A nanobody against an ABM domain-containing protein from Glomerellales

The surface that the nanobody covers runs from a helical patch on the target, across a short loop, to an adjoining strand. It mixes aliphatic side chains with polar and acidic ones. All structures and all effects on binding described here come from computational prediction, and none from a laboratory measurement.

Target sequence: MGTDQIDLVAIITPKKGQTERFLSLFAACAAHAEKSEPGTLRYRIHRGKRDETSGAEELVVCETYENAAALQTHLAGAHVKAMVGEIEAGTLTENVKVIHVTPGAGYERARF

Starting nanobody: QVQLVETGGGSVQAGDSLTLSCAASERLSWSYILGWYRQVPGKEREPVAALNGQGVVLNYADSVEGRFTISRDNAKNTMYLRMSSLKPEDTAVYYCAAKNMYSPSPEYAYWGQGTQVTVSS

Residues are numbered sequentially along each chain, without an antibody numbering scheme. In CDR1 of the starting binder, R27 forms a salt bridge with target E88, and W30 lies against target V84, I87, E88 and V96. In CDR2, N52, Q54 and V56 gather around target N95, with Q54 also reaching T93 and V96. In CDR3, M101 to P104 cover target L8, L75, V96, V98 and H100. Every swap is in the binder, and each variant is built on and compared with the running best, initially the starting design.

(1) With Q54->R and V56->R, predicted affinity falls sharply. In the starting design, Q54 hydrogen-bonds to the target's T93 and to the backbone at T93 and V96, and both Q54 and V56 rest on target N95. The variant cannot be placed reliably on the target, so its contacts are unknown. Two long, positively charged side chains may be hard to fit where a neutral amide and a small valine sit, but their effects cannot be separated. Neither swap is kept.

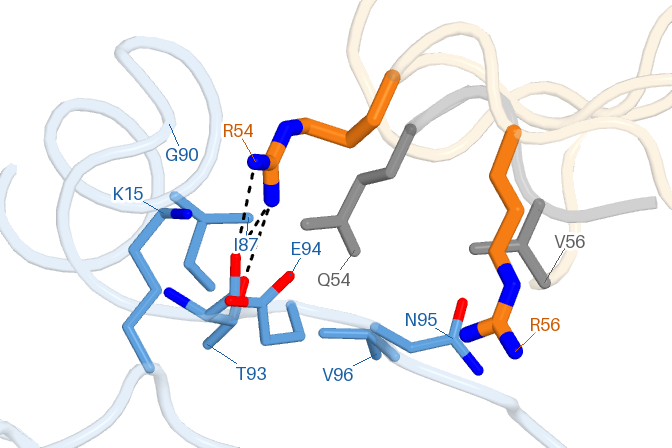
Binder swaps Q54->R and V56->R near target K15 and T93 to V96, with old side chains in gray, new ones in orange and target residues in blue. Each close-up shows one of several predicted models, with close polar atoms joined by dashes; the text counts only contacts that most of the models share.

(2) S29->T together with Q54->H comes out ahead in the prediction. Position 29 of CDR1 only grazes target E88, whether it is serine or threonine. In CDR2, H54 gives up the glutamine's bonds to the target backbone but keeps the hydrogen bond to T93, and it now lies along target T93, E94, N95 and V96. An imidazole offers both a flat face and polar nitrogens, which plausibly suits this junction of loop and strand, although the gain belongs to the pair of swaps. The variant becomes the running best.

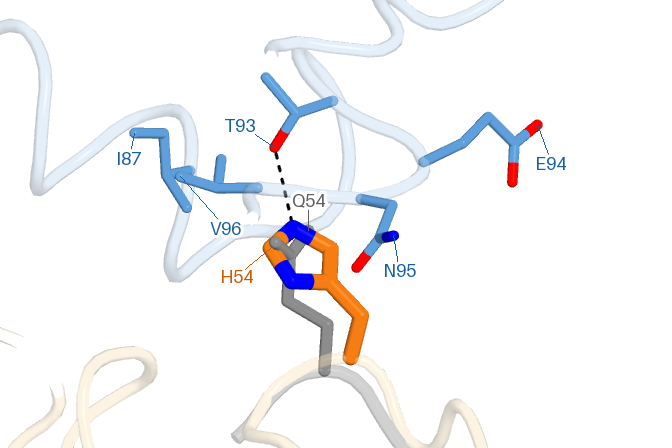
Binder swap Q54->H beside target I87, T93, E94, N95 and V96.

(3) The combination of T29->S, H54->N and S103->L is predicted to weaken binding greatly. The model settles on no dependable binding arrangement. The swaps remove the histidine ring from the target's T93 to V96 stretch and put a branched hydrocarbon at CDR3 position 103, whose backbone bonds to target H100 in the running best. Serine at 29 is already tolerated in the starting design, so suspicion falls on the other two swaps without singling out either. All three are dropped.

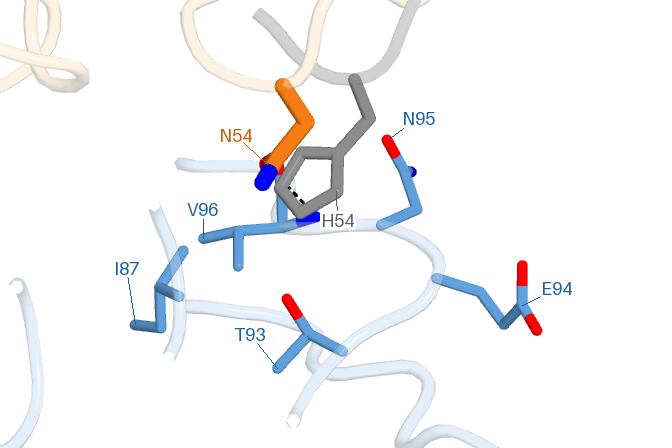
Binder swap H54->N with target I87 and T93 to V96.

(4) For W30->Y, the predicted effect is positive. The tyrosine in CDR1 covers the same target residues as the tryptophan, namely V84, I87, E88 and V96, and the binder backbone at this position still hydrogen-bonds to E88. The contacts therefore do not explain the gain. One possibility is that a single ring with a polar tip fits this largely hydrophobic patch more comfortably than the wider indole does. Y30 is carried forward in the new running best.

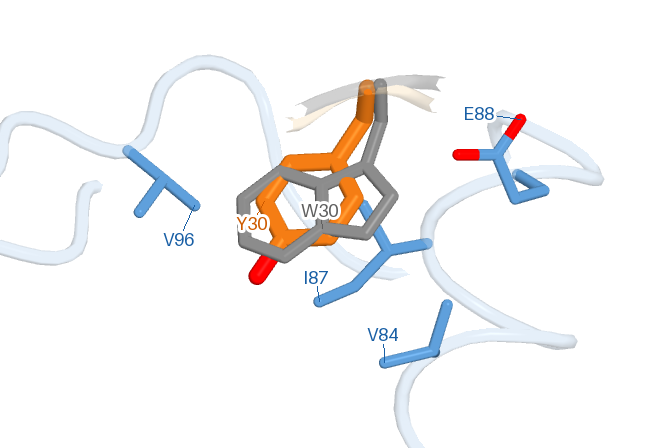
Binder swap W30->Y against target V84, I87, E88 and V96.

(5) R27->A with Y30->M is far inferior by the score. Alanine at 27 has no lasting contact with the target, so the salt bridge to target E88 disappears. M30 retains target I87 and E88 and the backbone hydrogen bond, but no longer reaches V84 or V96. A contact gained between binder Y102 and target L75 does not make up the difference. CDR1 loses a charge pair and an aromatic ring at once, and either could contribute. The running best is unchanged.

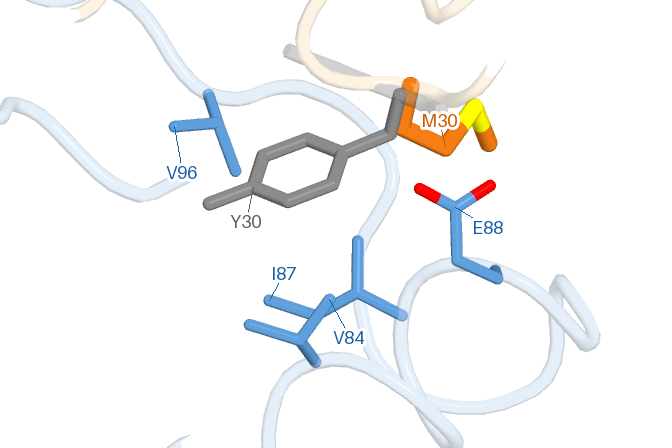
Binder swap Y30->M with target V84, I87, E88 and V96.

(6) On its own, N52->Y comes out far behind in the prediction. The asparagine in CDR2 hydrogen-bonds to target N95. The tyrosine loses that bond and instead leans on target N95 and K97, while binder M101 also picks up K97. The added packing brings no net benefit, which suggests that this spot on the strand is better served by a compact amide that can pair with the target's own amide. N52 stays.

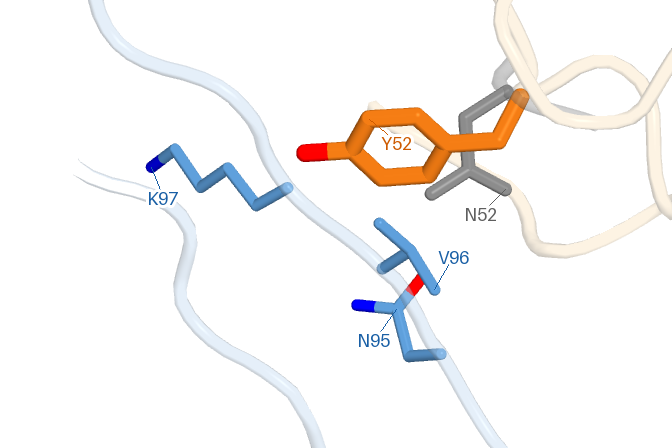
Binder swap N52->Y beside target N95, V96 and K97.

(7) S103->F leaves predicted affinity about level, although the contacts of CDR3 change considerably. The serine residue bonds through its backbone to target H100, whereas the phenylalanine lacks that bond and lies on the helical residues A68, L71, Q72 and L75 of the target. Binder P104 gains target I6, and binder Y30 loses its packing against target E88. The new hydrophobic contact may be roughly offset by what is given up. The running best keeps S103.

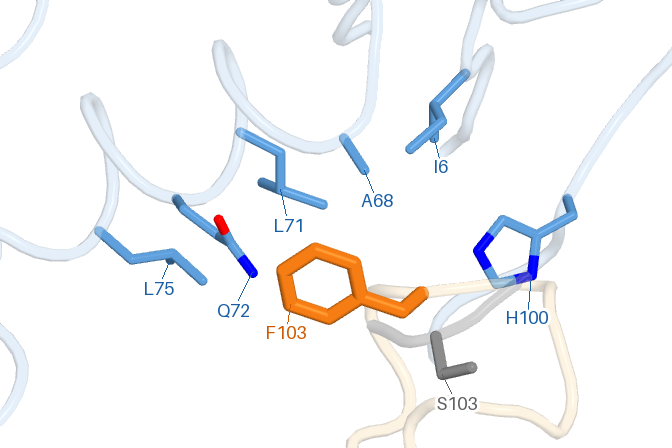
Binder swap S103->F among target A68, L71, Q72, L75 and H100.

(8) Predicted affinity falls with Y30->I. Like methionine in variant 5, isoleucine keeps target I87 and E88 and the backbone hydrogen bond while losing V84 and V96. Here the swap is made alone, so the decline can be assigned to position 30. Hydrophobicity by itself appears insufficient, probably because a short, branched side chain cannot span the target's helix and strand as an aromatic ring does. The tyrosine is retained.

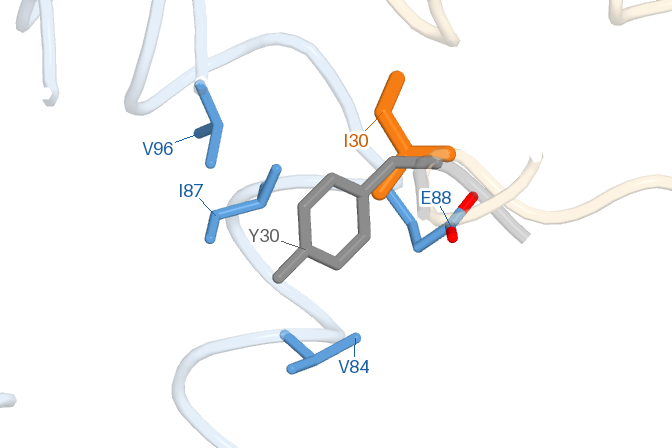
Binder swap Y30->I with target V84, I87, E88 and V96.

(9) The variant carrying Y30->F and S103->R is inferior by the score. F30 reproduces the tyrosine's contacts with target V84, I87, E88 and V96. In CDR3, R103 exchanges the backbone bond to target H100 for a hydrogen bond to target Q72. The cost could come from removing the tyrosine hydroxyl, from placing a charge near the leucines of the target helix, or from both. Neither swap is carried forward.

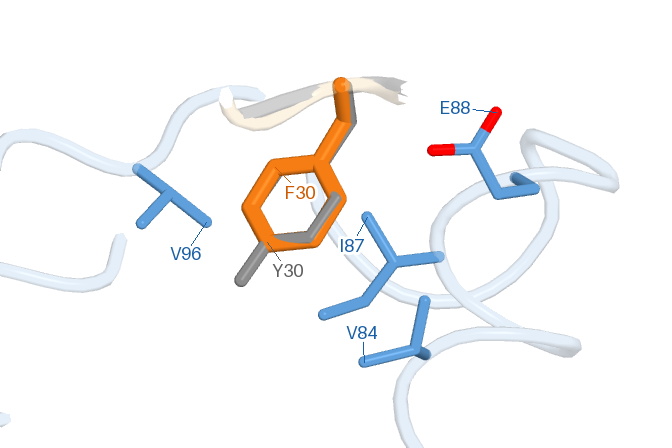
Binder swap Y30->F against target V84, I87, E88 and V96.

(10) Together, T29->S, V56->K and S103->F are predicted to strengthen binding. S29 now hydrogen-bonds to target E88, which the threonine only brushes, and K56 stays as marginal to target N95 as the valine. F103 again trades the backbone bond to target H100 for a seat on target A68, L71, Q72 and L75. Elsewhere, binder Y102 gains target L75 and binder Y108 hydrogen-bonds to target Q72, while binder R27 loses its salt bridge to E88 and binder M101 leaves V96. Since S103->F alone makes no clear difference in variant 7, the gain seems to need one or both of the accompanying swaps. All three enter the running best.

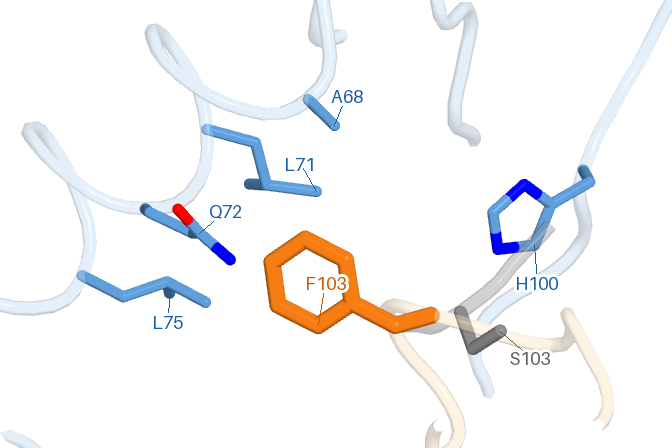
Binder swap S103->F with target A68, L71, Q72, L75 and H100.

(11) F103->Y comes out behind in the prediction. The tyrosine still rests on target L71, Q72 and L75 and adds a hydrogen bond to the backbone of Q72, but it loses target A68. The hydroxyl may shift the ring, or cost more to strip of water than the new bond returns. On this mostly nonpolar helix face the plain phenyl ring is the better fit in the model, and F103 remains.

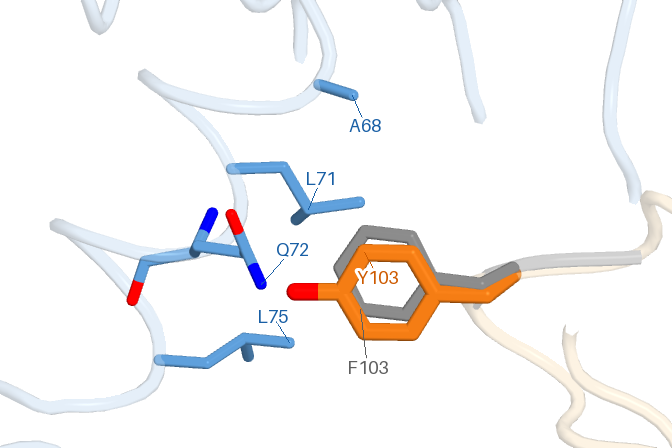
Binder swap F103->Y against target A68, L71, Q72 and L75.

(12) The predicted effect of K56->E is negative. The lysine in CDR2 has only a glancing contact with target N95, while the glutamate hydrogen-bonds to it, and binder M101 regains target V96. These contacts do not account for the decline. A negative charge may be unwelcome near a target surface that carries acidic residues such as E94, but no direct repulsion is evident. The running best keeps K56.

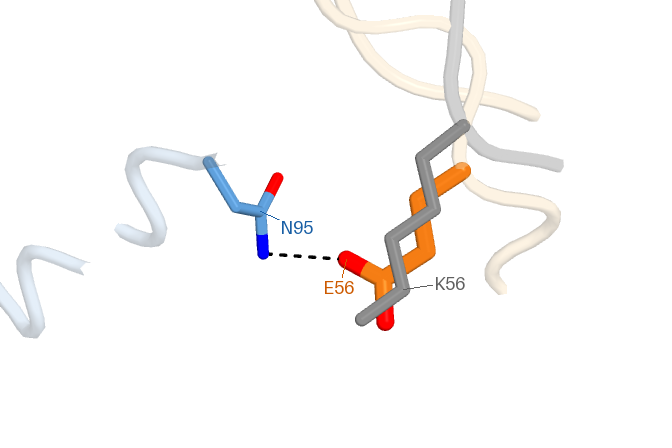
Binder swap K56->E beside target N95.

(13) With Y30->R, H54->F and F103->Y, predicted affinity falls steeply. R30 bonds to the target backbone at I87 and E88 but leaves V84 and V96. F54 adds packing on target I87, yet has no polar atom in its side chain to keep the bond to T93. Y103 loses target A68 and Q72 and bonds through its backbone to target H100. The binder also loses the hydrogen bonds made by S29 and Y108 and the contact of Y102 with target L75, against added packing by K56, M101 and P104. All three loops are disturbed, so the loss cannot be apportioned, and the variant is set aside.

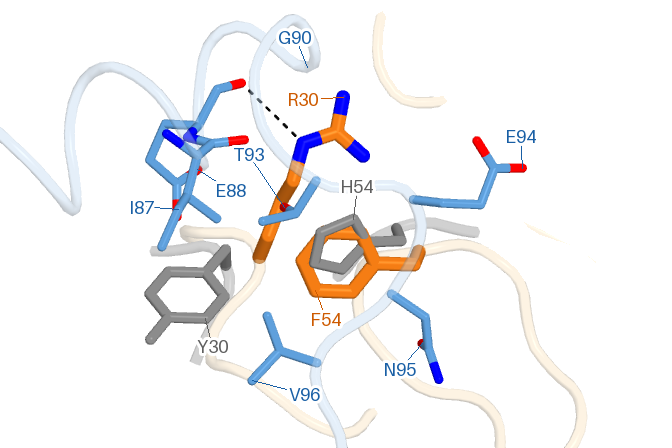
Binder swaps H54->F and Y30->R with target I87, E88 and T93 to V96.

(14) Y30->R alone is predicted to weaken binding severely. The tyrosine's packing on target V84, I87, E88 and V96 has no identifiable replacement, because the model yields no trustworthy complex. Although target E88 might seem a natural partner for arginine, a flexible, charged side chain appears to be a poor cover for the valines and isoleucine around it. This swap may thus explain much of the loss in variant 13. Y30 is kept.

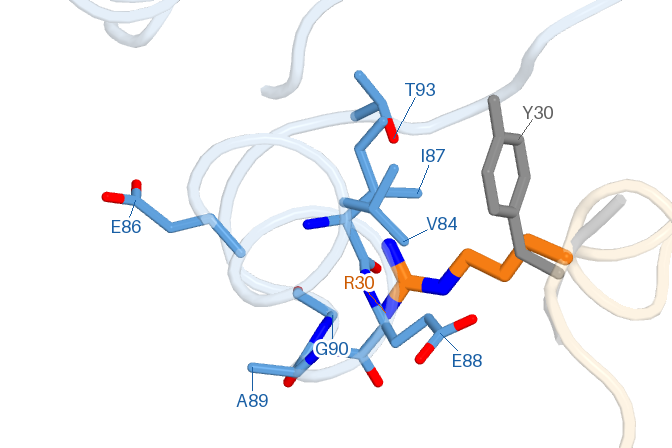
Binder swap Y30->R, with the variant laid onto the earlier design's pose, near target V84, I87, E88 and T93.

(15) R27->Q, H54->P and F103->S together come out far behind in the prediction. Again the binder's position on the target is uncertain. R27 has little contact with target E88 in the running best, so its replacement is a less likely cause. Proline at 54 cannot offer the histidine's bond to target T93 and constrains the CDR2 backbone, while serine at 103 removes the ring from the target helix. None of these effects is isolated, and none of the swaps is adopted.

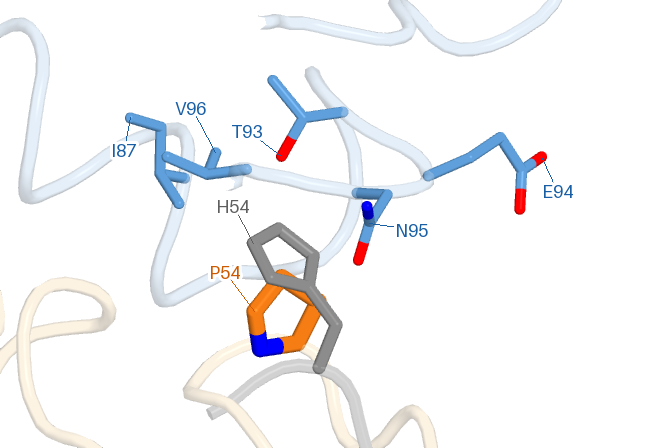
Binder swap H54->P with target I87 and T93 to V96.

(16) For H54->R with K56->R, the predicted effect is strongly negative. R54 bonds to the backbone of target T93, but it loses the histidine's packing on E94, N95 and V96 and brings its positive charge close to target K15. R56 remains peripheral to target N95, and binder S29 loses its bond to target E88. Repulsion and lost packing at 54 are a plausible cause, and would also fit variant 1, though neither arginine is tested alone. The running best stands.

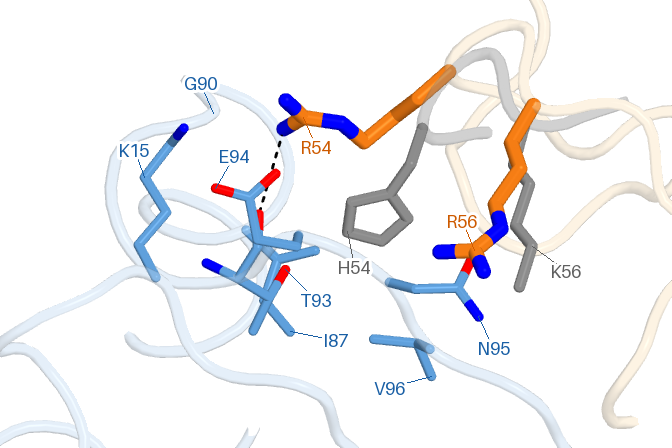
Binder swaps H54->R and K56->R near target K15 and T93 to V96.

The best design overall is variant 10. It differs from the start by W30->Y, Q54->H, V56->K and S103->F, with position 29 back at serine. It is far superior to the starting design by the score, and its interface is predicted with confidence.

Final nanobody: QVQLVETGGGSVQAGDSLTLSCAASERLSYSYILGWYRQVPGKEREPVAALNGHGKVLNYADSVEGRFTISRDNAKNTMYLRMSSLKPEDTAVYYCAAKNMYFPSPEYAYWGQGTQVTVSS

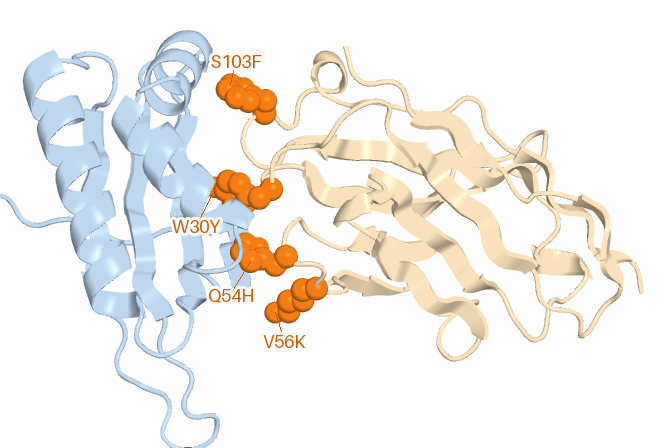
The whole final complex, with the target in pale blue, the binder in pale orange and the side chains that differ from the start as orange spheres.

Against this target, the predictions favor an aromatic ring at binder position 30 that spans target V84, I87, E88 and V96, with tyrosine the best of those tried and serine at 29 bonding to E88 beside it. In CDR2, they favor a compact amide at 52 for target N95, and histidine at 54, which bonds to target T93 while lying along E94 to V96. In CDR3 of the best design, M101, Y102 and P104 cover target L75, V98 and H100, and Y108 bonds to target Q72. Phenylalanine at 103 covers target A68, L71, Q72 and L75, though it appears in an improved design only alongside S29 and K56.

The predictions disfavor aliphatic side chains or arginine at 30, a bulky ring at 52, glutamate at 56 and a hydroxyl on the ring at 103. They also disfavor arginines at both 54 and 56, where the one at 54 approaches target K15. An added hydrogen bond does not by itself raise predicted affinity, and the favored design pairs its polar contacts with rings that cover the target's hydrophobic patches.